# Designing a minibinder against a DUF4440 domain-containing protein

The target was the DUF4440 domain-containing protein from *Sphingobium chungbukense*.

Target sequence: MADTAADDAAALLRRFQADFNAGHSDRMAGYYTTDFAAIVNGAAVDRAAYLQSVDQLLSAGFGEIRFETHLYRRLAPELVLVHGTTFIADPGGATHRSAFSIICAGGGPAMRFAQTHSSVPGVAP

Starting binder sequence: MKKKEEKLNELAFRFLMEFLPVINTKDPEIFERKFSDFYQYAEDYSDEEIKEAVEKFVEKMKKNPELAKKFKELFEKYMEFRKKKKK

A model of the two together, with the target as the first chain:
């Protein structure tokens, strides 16, 4: 039997990628659960602050986001853990990467990001 | 093998990503902690390399000049922190 959780999470990432790359800032909040929270480079970040930084990146001209995923793990019927690398182009066209872990919650088209932990590589010497 | 330009660009991106989610906080302890974290990350870079990296990155952010200004102002505060830390 096919693992629909991985398919749902992959579809979520593809939809987010398309809207982000089209510059649809108004759609970004809908990708995150109401209780979403994050850790970014070791700092706890609430939903409002995280969404503000997404908007700021889009407003600055960041784009061409894409994901290379290397783990999908069902934690519960409507919870999927995803590990991967995010690639994004800065306004000058250079590509940057971040490692991430995301918990996706919900099913089918209702699935949203519930929690993320991300960091930029190269923290240690 | 990364080119020098790529390393400098990554340094500036890391600085941005350290502070962007917390850029509007009013808690000075958060900034001090983040400055300390970035100092460790950037320990092997010279002041000139870090300044070059950030200045070039700010020029790329012309579409959002408010963010670019905040980023530059924050970087100036970081460089003050860095000078005190190196004493």
């Amino acid at each position: 039997m096919a693992d629909t959780a991985a398919d749902d999470a992959a579809a979520l990432l593809r939809r987010f990628q398309a809207d982000f790359n089209a510059g649809h800032s108004d759609r970004m909040a809908g990708y995150y659960t109401t209780d979403f929270a994050a850790i970014v480079n070791g700092a706890a970040v609430d939903r409002a602050a995280y969404l503000q930084s997404v908007d700021q990146l889009l407003s600055a001209g960041f784009g061409e986001i894409r994901f290379e995923t290397h783990l999908y793990r069902r934690l519960a019927p409507e919870l999927v853990l995803v590990h991967g690398t995010t690639f994004i182009a800065d306004p000058g066209g250079a590509t940057h990467r971040s490692a991430f872990s995301i918990i996706c919650a919900g099913g089918g088209p209702a699935m949203r990001f519930a929690q993320t932990h991300s960091s930029v590589p190269g923290v240690a010497p | 093998m990364k080119k020098k330009e790529e390393k400098l660009n990554e340094l500036a991106f890391r600085f941005l990503m350290e502070f962007l989610p917390v850029i509007n906080t009013k808690d000075p302890e958060i900034f001090e902690r983040k400055f300390s974290d970035f100092y460790q990350y950037a320990e092997d870079y010279s002041d000139e390399e870090i300044k070059e990296a950030v200045e070039k990155f700010v020029e790329k952010m012309k579409k959002n000049p408010e963010l670019a200004k905040k980023f530059k102002e924050l970087f100036e505060k970081y460089m003050e922190f860095r000078k005190k830390k190196k004493k």

All structures and outcomes described here were computed, and none was measured in an experiment.

## Trial 1: E18D

E18, in the binder's first helix, rested against target N41. Shortening it to aspartate was predicted to strengthen binding, and this design replaced the starting one as the reference, the best design so far. D18 kept the contact and added a hydrogen bond to N41, probably because the shorter side chain placed its carboxylate better against the amide.

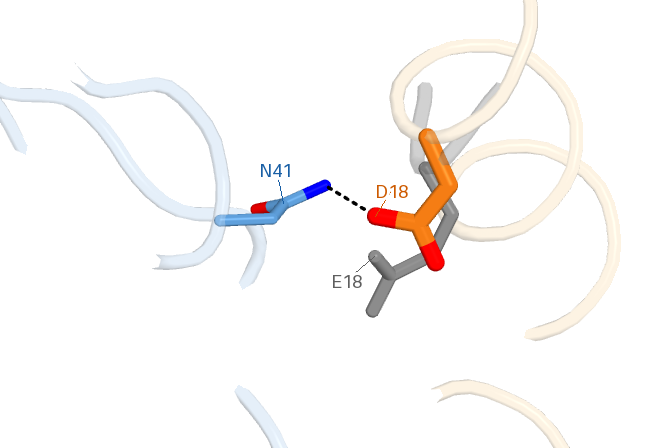
E18D beside target N41, with the old side chain in gray, the new one in orange and the target in blue. The close-ups each come from a single predicted structure, whose polar contacts are dashed; some don't hold up in repeat predictions, and the text doesn't count them.

## Trial 2: P21M + Y41E + M61L

Binder loop residues P21 and M61 touched target V45 and grazed A60, respectively. Y41, in helix 2, lay against target G122 and hydrogen-bonded to the P121 backbone. The combination was predicted to bind worse and was dropped. M21 reached target V40 and L61 reached F62, but E41 lost the hydrogen bond and only skimmed the target. Losing the tyrosine may have outweighed the gains, although no change was isolated.

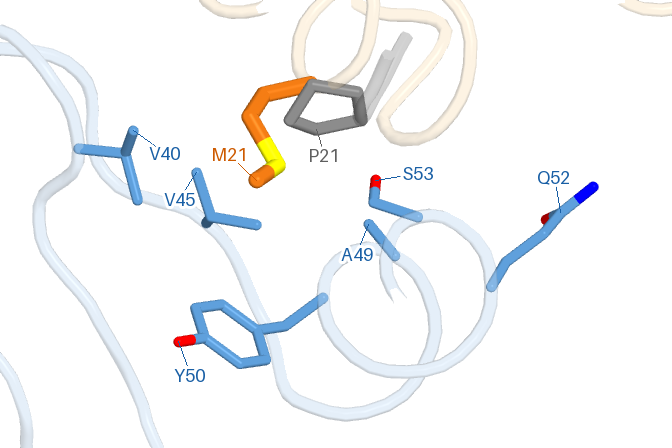
P21M with target V40, V45, A49, Y50, Q52 and S53.

## Trial 3: F13Q + K34I

F13, in binder helix 1, sat among target F62, I88, H96 and V120, while K34, in helix 2, brushed target A43. The pair was computed to be strongly unfavorable. Q13 hydrogen-bonded to the target's R97 backbone but lost F62 and I88, and I34 remained peripheral. The likelier cause was placing a polar amide in a largely hydrophobic patch.

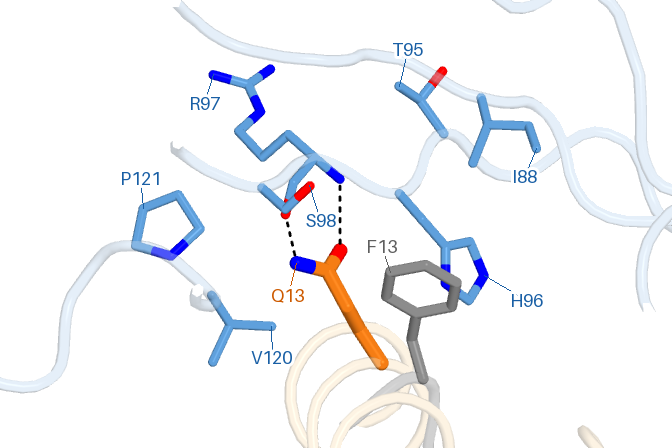
F13Q with target I88, T95, H96, R97, S98, V120 and P121.

## Trial 4: L20T

L20, at the end of binder helix 1, lay across S53, Q56 and L57 of a target helix. Threonine was predicted to weaken binding, so leucine stayed. T20 gained a hydrogen bond to target S53 but no longer reached Q56 or L57. The polar bond apparently could not replace the surface that leucine had covered.

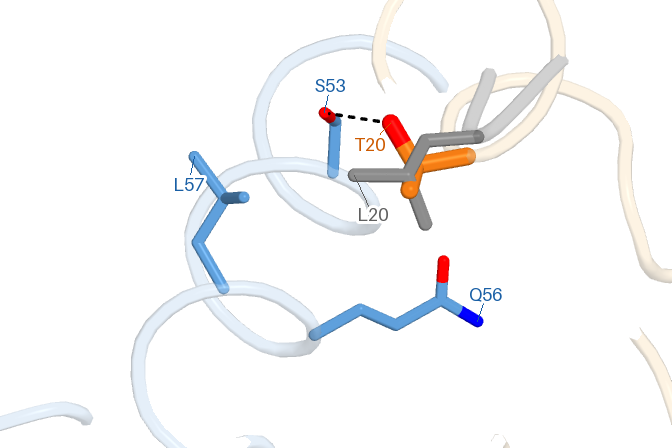
L20T against target S53, Q56 and L57.

## Trial 5: Y41V + F57K + K60Y

Binder Y41 met the target loop at P121 and G122. In helix 3, F57 touched target F62 and D90, while K60 touched G92 and formed a salt bridge with D90. This design was predicted to bind far worse. K57 formed its own salt bridge to target D90 and a hydrogen bond to H96, Y60 lay along D90 to G92, and V41 only grazed V123. Removing the ring at 41, putting a charge at 57 or removing one at 60 could each have contributed.

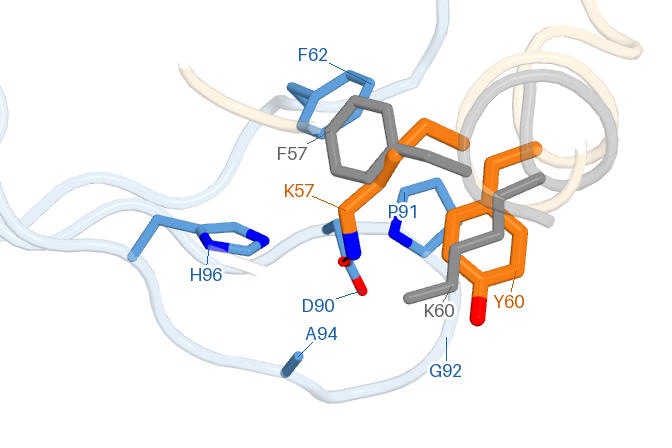
K60Y + F57K with target F62, D90, P91, G92, A94 and H96.

## Trial 6: L16W + M17Y + K63S

In binder helix 1, L16 contacted target F62, and M17 contacted target L57 and V120. Binder loop residue K63 skimmed target S59 to G61. Together the changes were computed to be unfavorable. Both aromatics reached more of the target, and Y17 and S63 made new hydrogen bonds, but binder F13 lost target I88, and binder R14 lost its bond to the V120 backbone. The larger rings may have crowded their neighbors out of position.

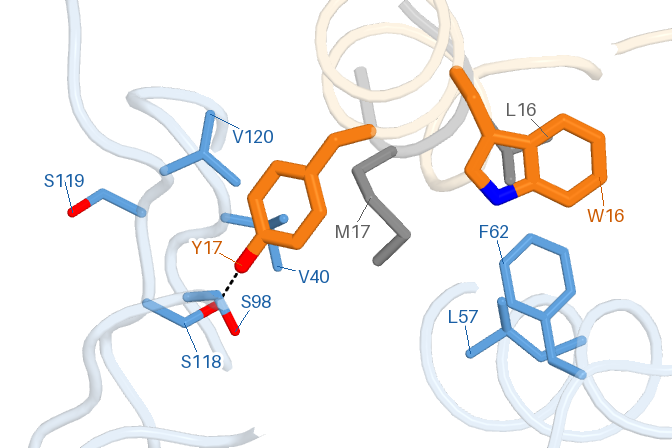
M17Y + L16W with target V40, L57, F62, S98, S118, S119 and V120.

## Trial 7: K63R

Binder K63 made only glancing contact with target S59, A60 and G61. Arginine left predicted binding about the same and was not adopted. R63 settled more closely against A60 and G61, but it kept the same charge, and extra contact at this edge seemed to be worth little alone.

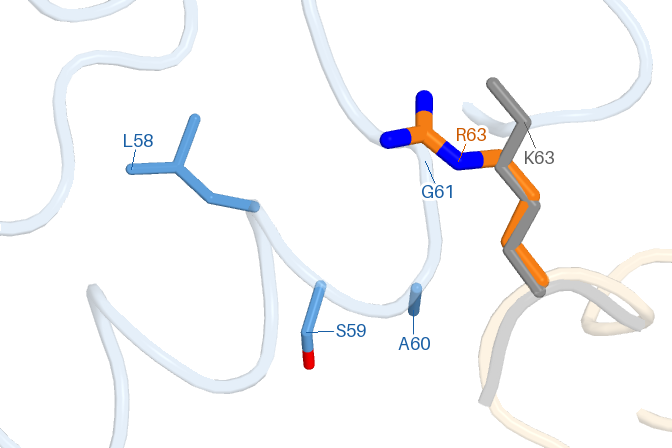
K63R near target L58, S59, A60 and G61.

## Trial 8: K2W + F57N

K2, near the binder's N-terminus, had no lasting contact with the target, whereas F57 leaned on target F62 and D90. The pair was predicted to weaken binding greatly. Neither new residue held a steady contact, and binder K60 lost target G92. Losing hydrophobic bulk at 57 was the more plausible cause, although an effect of W2 could not be excluded.

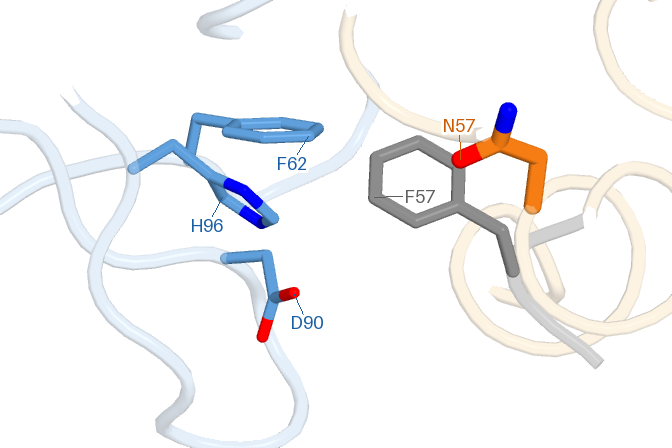
F57N with target F62, D90 and H96.

## Trial 9: I23G + F57L

I23, in the loop after binder helix 1, lightly touched target Q52 and Q56, and F57 met target F62 and D90. The changes were computed to be roughly neutral, so the reference stood. G23 made no steady contact, while L57 kept D90 but lost F62. Unless the effects canceled, this suggested that position 57 could do without an aromatic ring if it stayed hydrophobic.

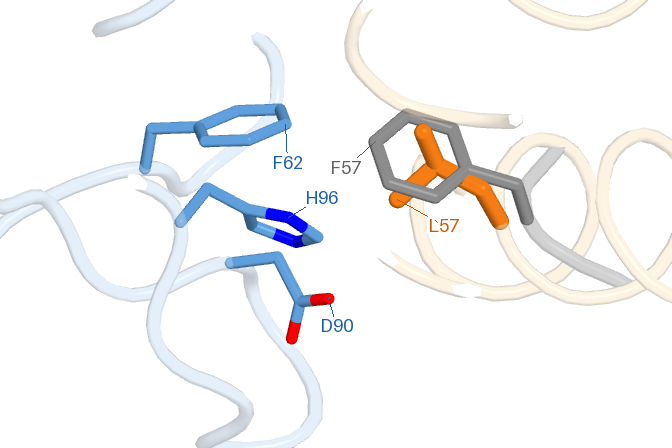
F57L with target F62, D90 and H96.

## Trial 10: R14Y

R14, in binder helix 1, lay against target N41 and V120 and hydrogen-bonded to the V120 backbone. The tyrosine variant was predicted to bind worse. Y14 still touched V120 but lost both the hydrogen bond and N41. Arginine's long, flexible side chain was probably better suited to bringing a donor to the backbone carbonyl.

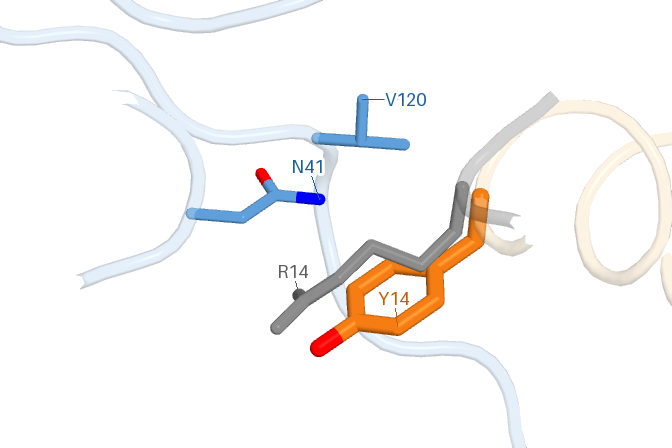
R14Y beside target N41 and V120.

## Trial 11: P21L

P21, just past binder helix 1, rested on target V45. Leucine here was computed to be unfavorable. L21 added target V40 and binder N24 gained contacts, but the binder's L20 backbone lost its hydrogen bond to target Q52. That bond had also vanished in neutral trial 9, so the cost may instead have come from losing proline's restraint on the loop.

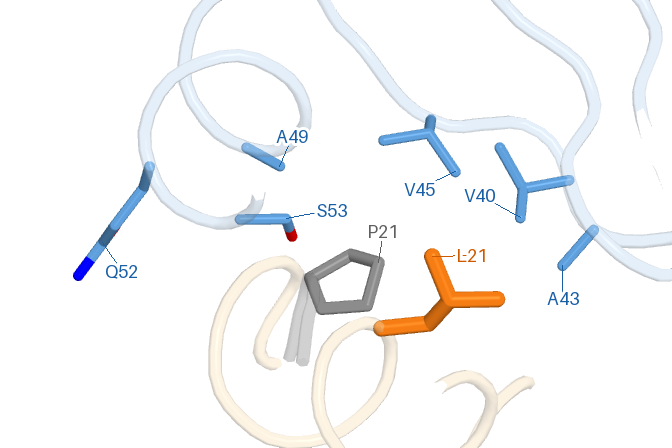
P21L with target V40, A43, V45, A49, Q52 and S53.

## Trial 12: D18E + F57L + K63R

Binder D18 hydrogen-bonded to target N41, F57 touched target F62 and D90, and K63 brushed target S59 to G61. The combination was predicted to bind better and became the reference. E18 lost the hydrogen bond, L57 kept only D90, R63 lay against A60 and G61, and binder K60 regained target P91. These contacts did not explain the gain: D18E undid trial 1, and the other changes had appeared in neutral trials. Their effects may have depended on one another.

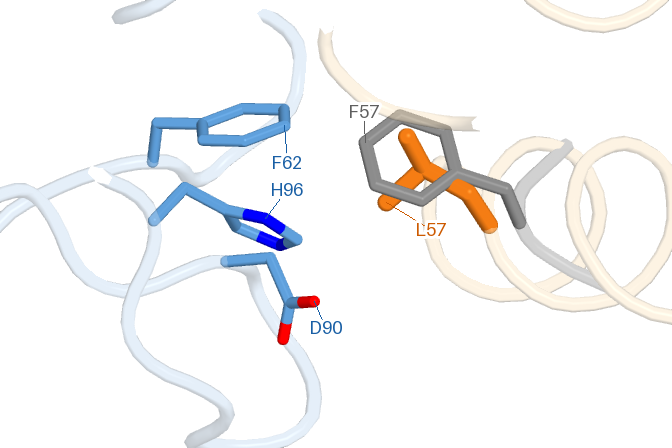
F57L near target F62, D90 and H96.

## Trial 13: E18D + I23N

Binder E18 now only grazed target N41, as I23 did target Q52 and Q56. The pair was predicted to strengthen binding and was carried forward as the reference. D18 restored the hydrogen bond to N41, N23 formed one to Q56, and binder N9 gained contact with target H96. Short polar side chains seemed to suit these target amides, although the contribution of N23 was not isolated.

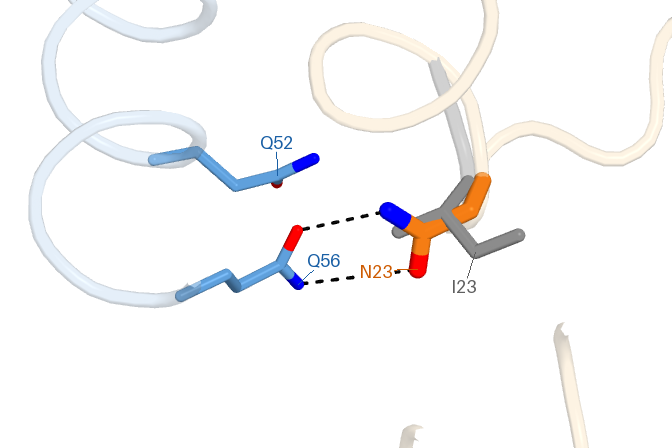
I23N beside target Q52 and Q56.

## Trial 14: N9R + K60W + N64V

N9, in binder helix 1, touched target H96 and hydrogen-bonded to it through its own backbone. Binder K60 held the salt bridge to target D90, and loop residue N64 hydrogen-bonded to target S59. Predicted binding was about unchanged, and the reference was kept. The binder shifted on the target, with R9 meeting A94, W60 spreading over F62, D90, P91 and H96, and V64 touching S59 and A60. New nonpolar contact may have offset the lost polar bonds.

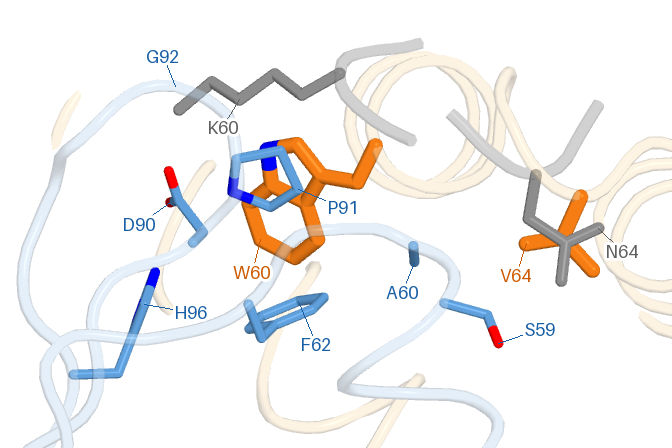
K60W + N64V with target S59, A60, F62, D90, P91, G92 and H96.

## Trial 15: N9R + R33L

Binder N9 engaged target H96, while R33, in helix 2, had no steady target contact. The design was predicted to bind far worse. R9 only skimmed target A94 and H96, L33 stayed off the interface, and the backbones of binder L20 and P21 lost their hydrogen bonds to target Q52. Because N9R had been tolerated in trial 14, the cause was unclear. Its partners there may have compensated, or R33L may have disturbed the binder itself.

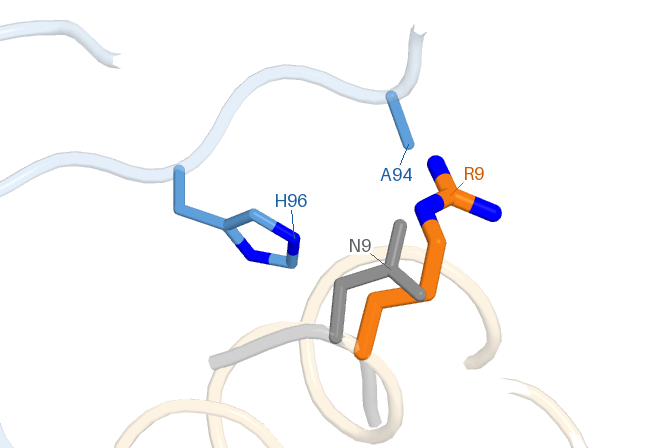
N9R beside target A94 and H96.

## Trial 16: L20V + P21M + N64V

Binder L20 covered target S53, Q56 and L57, P21 met target V45, A49 and Q52, and N64 hydrogen-bonded to target S59. The changes were computed to be strongly unfavorable. V20 scarcely reached the target helix, M21 moved onto V40, Y50 and S53, and V64 lost the bond to S59. Binder N23 also lost its bond to target Q56. In line with trials 4 and 11, shortening residue 20 and removing the proline probably both contributed.

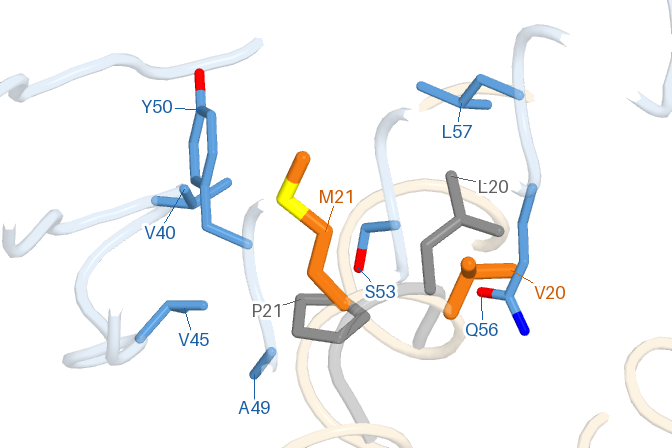
P21M + L20V with target V40, V45, A49, Y50, S53, Q56 and L57.

## What the target wants from a binder

The best design came from trial 13 and differed from the start by E18D + I23N + F57L + K63R. It was predicted to bind far better than the starting design, and its interface was modeled with confidence.

Final binder sequence: MKKKEEKLNELAFRFLMDFLPVNNTKDPEIFERKFSDFYQYAEDYSDEEIKEAVEKLVEKMKRNPELAKKFKELFEKYMEFRKKKKK

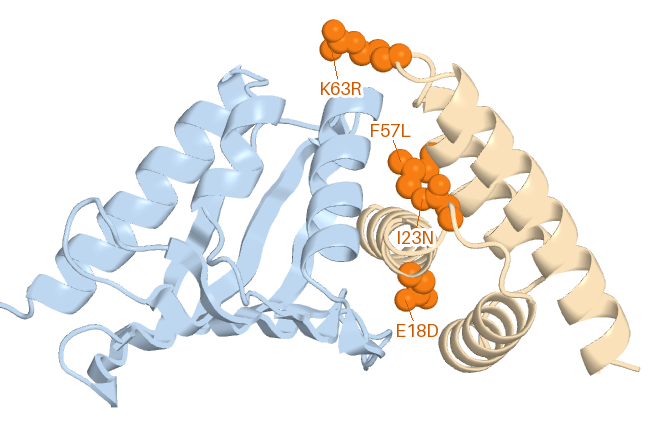
The final complex, with the target in pale blue, the binder in pale orange and side chains that differ from the start as orange spheres.

The predictions favored an interface carried by binder helix 1. They preferred phenylalanine at 13 for the patch of target F62, I88, H96 and V120, arginine at 14 for the V120 backbone, and leucine at 20 for the target helix, followed by proline at 21. Medium-sized hydrophobic side chains suited 16 and 17. Single changes supported the preferences at 14, 20 and 21, whereas those at 13, 16 and 17 rested on combinations.

Around this core, the favored binder had aspartate at 18 for target N41, asparagine at 23 for target Q56, and tyrosine at 41 for target P121 and G122. It placed a hydrophobic residue at 57 and lysine at 60 beside target D90. Arginine at 63 was neutral alone but belonged to a favorable combination.

The predictions argued against shorter side chains at 20, tyrosine at 14 and replacing P21. With less certainty, they also disfavored polar residues at 13 or 57, large aromatics at both 16 and 17, and removing Y41. New contacts seldom improved predicted binding when they came at the expense of the core.